Engineer: The target is a cupin type-2 domain-containing protein from Cyanophyceae: MTAIAPNNATFTTQLKTLIEYPASGVLSKVVLQDKACQYTLFCLAADTDISEHTAPRNATVNVIEGRGILTLEGKEIILEPGVFVFMPGSAPHSLKAEENLAFLLTFSENPKAN

The starting minibinder is: QLYLIFPRNKPSSISIGSENIEFELISKNKVEFTADGKKYTVEKGKTVKVTVDGEEYELEWLQ

Analyst: All structures and outcomes here are computed predictions, not measurements.

Engineer: What does Ile14Phe do in the binder's second strand?

Analyst: The starting design has no reliable placement on the target, so Ile14's contacts are unknown. The variant is a poorer predicted binder. It also lacks a clear pose, leaving the aromatic ring's effect unexplained.

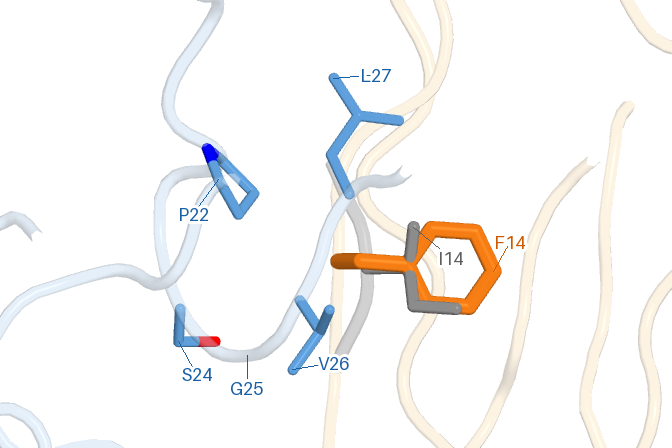
Ile14Phe near target Pro22, Val26 and Leu27, with the old binder laid onto the new pose, the old side chain gray, the new orange and target residues blue. The close-ups each come from a single predicted structure, whose polar contacts are dashed; some don't hold up in repeat predictions, and the text doesn't count them.

Engineer: And Ser12Asp, in the same strand?

Analyst: Ser12 has no known partners either. This design is expected to be a weaker binder than the start. The edit adds negative charge, but where it lands is uncertain.

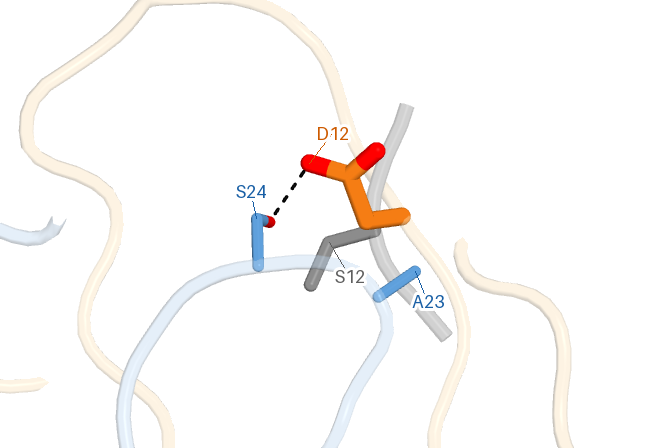
Ser12Asp near target Ala23 and Ser24, with the old binder laid onto the new pose.

Engineer: What about Ile14Arg?

Analyst: Trading this hydrophobic side chain for a long, positive one gives a poorer predicted binder. Neither version docks reliably, so contacts offer no explanation.

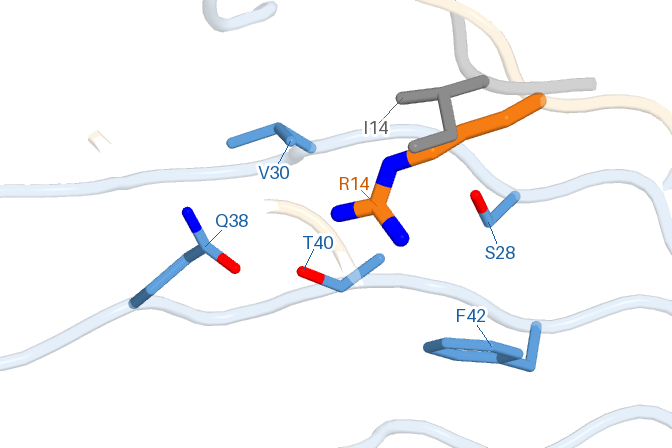
Ile14Arg with target Ser28, Val30, Gln38, Thr40 and Phe42.

Engineer: How does Tyr3Phe fare in the first strand?

Analyst: It removes the hydroxyl from Tyr3, whose partners are unresolved. The result is expected to be a weaker binder. The hydroxyl may matter, though the pose remains too uncertain to show how.

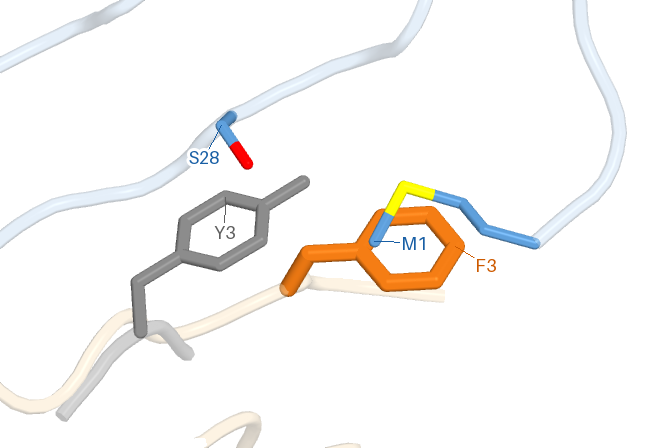
Tyr3Phe near target Met1 and Ser28, with the old binder laid onto the new pose.

Engineer: And next door, Leu2Phe?

Analyst: Leu2, also without assignable contacts, becomes larger and aromatic. That makes a poorer predicted binder, again with no dependable pose to interpret. The start remains the best design so far.

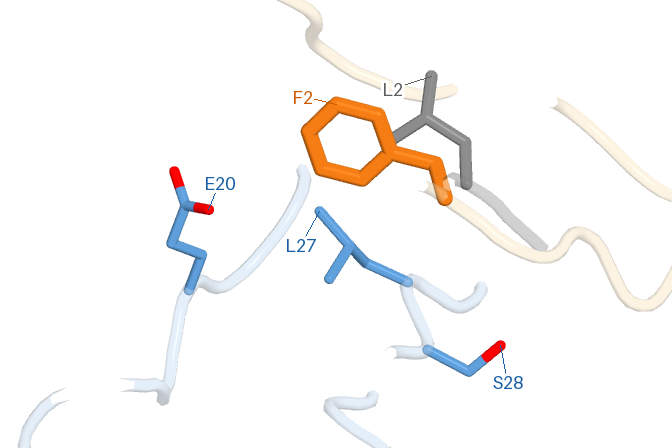
Leu2Phe near target Glu20, Leu27 and Ser28, with the old binder laid onto the new pose.

Engineer: What happens with Ser15Val?

Analyst: Ser15 sits in the second strand, its partners unknown. With valine, the design is expected to be a much stronger binder. A clear pose appears, in which Val15 forms backbone hydrogen bonds with target Ser28 and Val30 and rests against target Lys29. Valine branches close to the backbone and favors strands, so it probably steadies this segment for pairing with the target's strand. This becomes the best design so far.

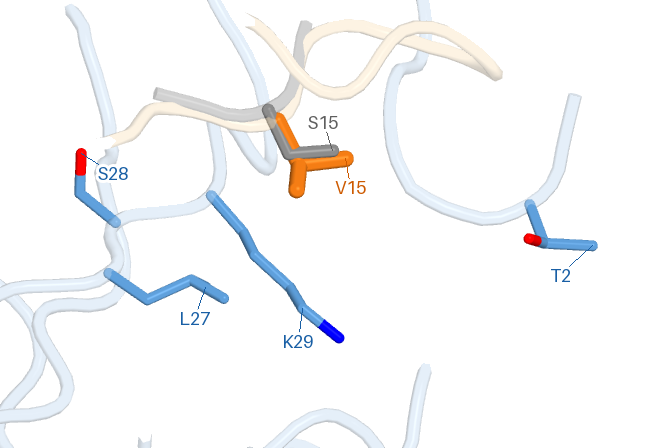
Ser15Val with target Thr2, Leu27, Ser28 and Lys29.

Engineer: With Val15 carried forward, what does Tyr3Asn do?

Analyst: Tyr3 lies against target Pro56 and Phe107. Asparagine makes a far poorer predicted binder, and the pose becomes uncertain. A short polar amide probably cannot replace the ring against those nonpolar surfaces.

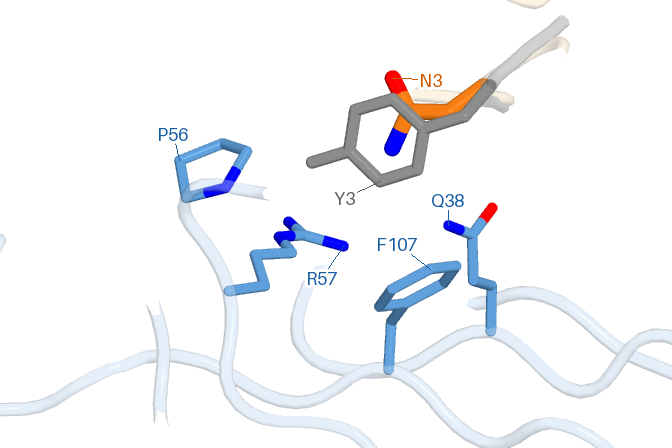
Tyr3Asn laid onto the earlier pose, with target Gln38, Pro56, Arg57 and Phe107.

Engineer: And Tyr3Ile?

Analyst: The same ring on target Pro56 and Phe107 gives way to a branched hydrocarbon. This variant is expected to be a weaker binder. Ile3 keeps Phe107 but loses Pro56. Binder Arg8 also loses its backbone bond to target Asp49, while binder Leu62 shifts from target Ala55 to His53. Hydrophobicity alone seems to supply only part of what tyrosine offers.

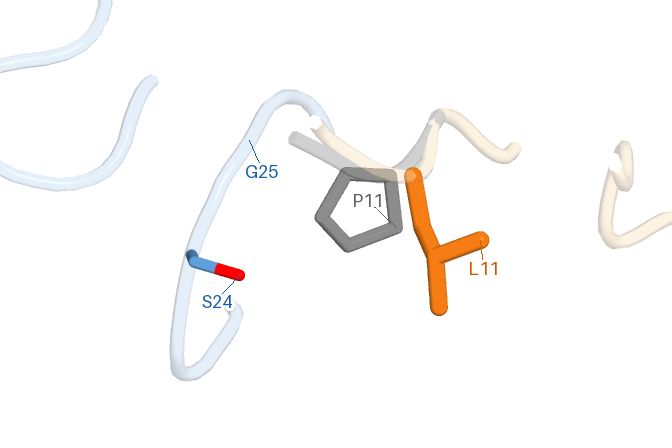
Pro11Leu with target Ser24 and Gly25.

Engineer: Between those two rounds at Tyr3 comes Pro11Leu. How does it compare with the same Val15 design?

Analyst: Pro11, in a binder loop, touches target Ser24 and makes a backbone hydrogen bond with target Val26. Leucine gives a much poorer predicted binder, with no trustworthy placement. Proline's ring restricts the backbone and may hold this loop in shape. Neither this edit nor the subsequent Tyr3Ile is kept.

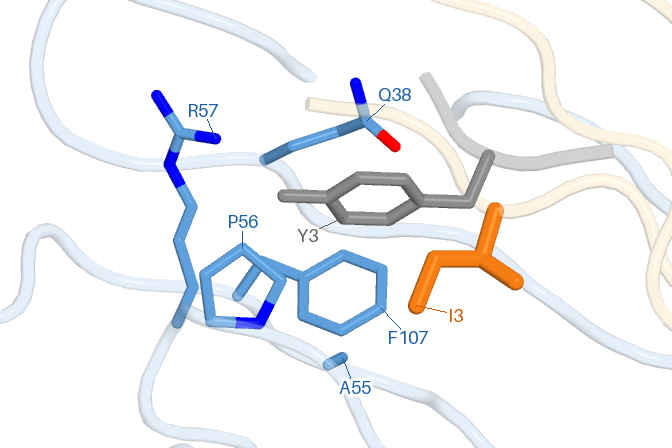
Tyr3Ile with target Gln38, Ala55, Pro56, Arg57 and Phe107.

Engineer: What about Pro11Lys?

Analyst: This replaces the proline beside target Ser24 and Val26 with a flexible, charged residue. The design is expected to be a weaker binder. Lys11 retains the Val26 backbone bond but loses Ser24. Binder Leu2 and Ile14 both leave target Val30, and Ile14 leaves target Ser28, although binder Gln63 gains target Ser51. Both replacements fit the idea that proline's rigidity helps, so it stays.

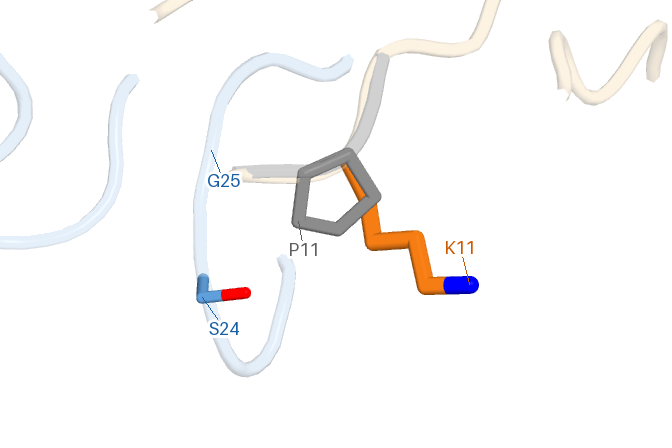
Pro11Lys with target Ser24 and Gly25.

Engineer: How does Leu2Phe fare with Val15 present?

Analyst: Here Leu2 nestles against target Val30, Gln33 and Gln38. The variant is a far poorer predicted binder and no longer docks reliably. The rigid ring may be too bulky for that space, consistent with the earlier round at this position.

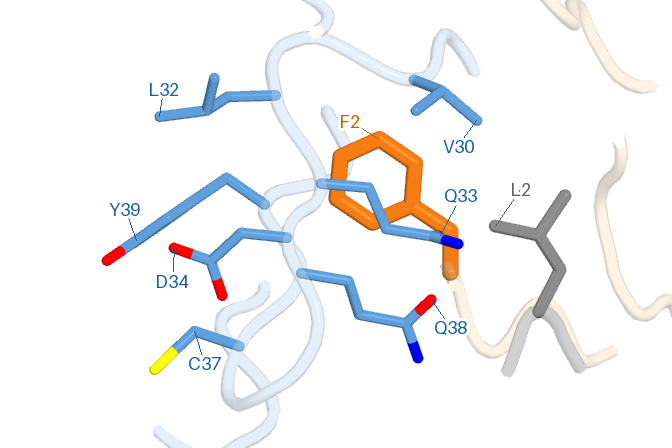
Leu2Phe laid onto the earlier pose, with target Val30, Gln33 and Gln38.

Engineer: And Ser13Asn, in the second strand?

Analyst: Ser13 pairs its backbone with target Val26 and Ser28. Predicted binding is essentially unchanged. Asn13 preserves that pairing, and both it and binder Val15 gain contact with target Leu27. However, an additional hydrogen bond to Ser28 disappears, as does the packing of binder Leu2 on target Val30 and binder Ile14 on target Ser28 and Val30. Gains and losses may cancel, and Ser13 stays.

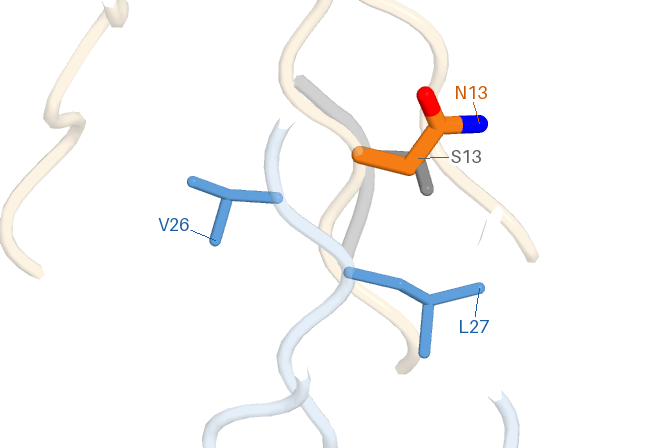
Ser13Asn with target Val26 and Leu27.

Engineer: What does Asn20Glu do in the third strand?

Analyst: Asn20 makes no consistent contact with the target. Glutamate gives a better predicted binder, now the best design so far. Glu20 only grazes target Leu27, which hardly explains the gain. Elsewhere, binder Tyr3 gains a backbone hydrogen bond to target Gln38 and binder Ile5 meets target Phe107, while binder Ile16 loses target Ile4. The benefit may therefore come indirectly, from how the binder sits.

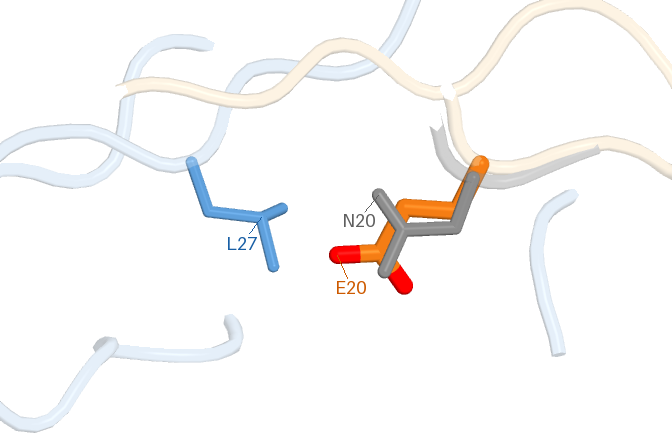
Asn20Glu with target Leu27.

Engineer: With Val15 and Glu20 in place, what about Ile14Phe?

Analyst: Ile14 rests on target Ser28 and Val30. The design is expected to be a much weaker binder, and its placement becomes unclear. Phenylalanine may crowd the paired strands where the more compact isoleucine fits.

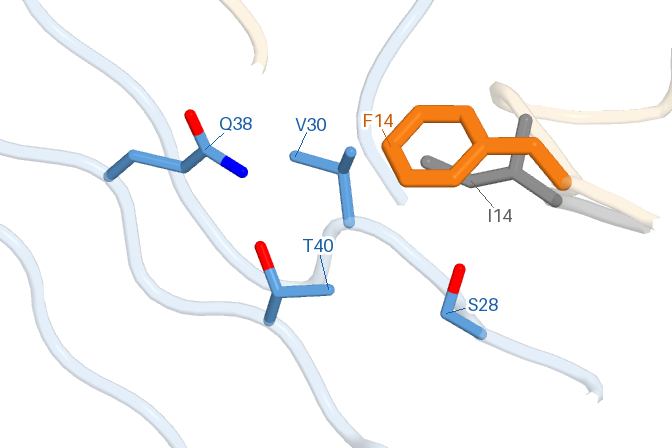
Ile14Phe with target Ser28, Val30, Gln38 and Thr40.

Engineer: And Pro7Ala?

Analyst: Pro7 is a loop residue touching target Val26 and Thr48. This variant is expected to be a stronger binder and becomes the best design so far. Ala7 keeps Val26 and trades Thr48 for target Gly25, while binder Glu20 settles against target Leu27. A smaller, less constrained residue may let the loop fit more closely.

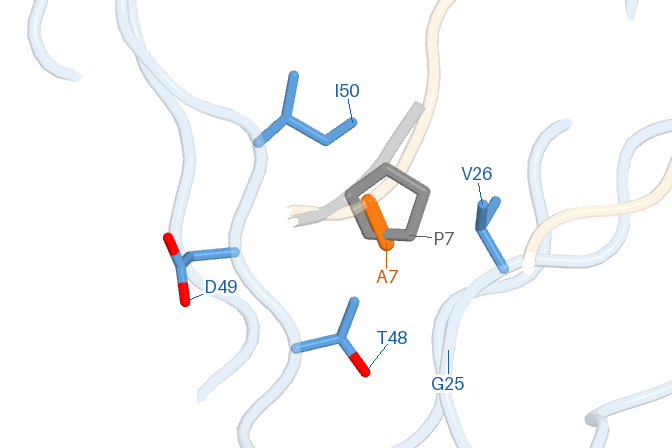
Pro7Ala with target Gly25, Val26, Thr48, Asp49 and Ile50.

Engineer: Keeping Ala7 too, what does Ile14Lys do?

Analyst: It puts a positive charge where isoleucine covers target Ser28 and Val30. The result is a far poorer predicted binder without a dependable pose. Since phenylalanine and arginine also fall short, this position probably needs a compact, hydrophobic side chain that favors a strand.

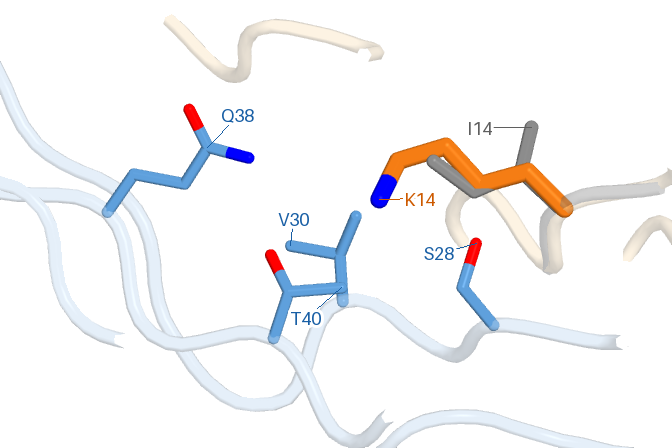
Ile14Lys laid onto the earlier pose, with target Ser28, Val30, Gln38 and Thr40.

Engineer: Which design is best overall?

Analyst: The one carrying Ser15Val, Asn20Glu and Pro7Ala, a far better predicted binder than the start: QLYLIFARNKPSSIVIGSEEIEFELISKNKVEFTADGKKYTVEKGKTVKVTVDGEEYELEWLQ

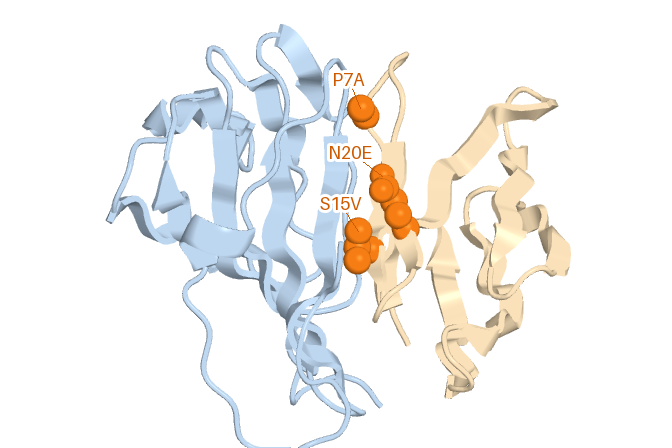
The final complex, with the target pale blue, the binder pale orange and side chains that differ from the start as orange spheres.

Engineer: What does this target want from a binder?

Analyst: The predictions favor a strand that pairs with the backbone of target Val26, Ser28 and Val30. Binder Ser13 and Val15 supply those bonds, along with Pro11 in the preceding loop. Valine is strongly preferred to serine at binder position 15, position 13 tolerates serine or asparagine, and isoleucine suits position 14.

They also favor nonpolar packing from the binder's first strand: Leu2 against target Val30 and Gln38, Tyr3 against target Pro56, Arg57 and Phe107, and Ile5 against target Phe42, Ile50 and Phe107. Binder Arg8 adds a salt bridge to target Asp49, though no edit tests Arg8 or Ile5. Small alanine is preferred at binder position 7 and glutamate at 20.

On the binder, the predictions argue against an aromatic or long, positive side chain at 14, phenylalanine at 2, and giving up Tyr3's hydroxyl-bearing ring or Pro11's rigidity.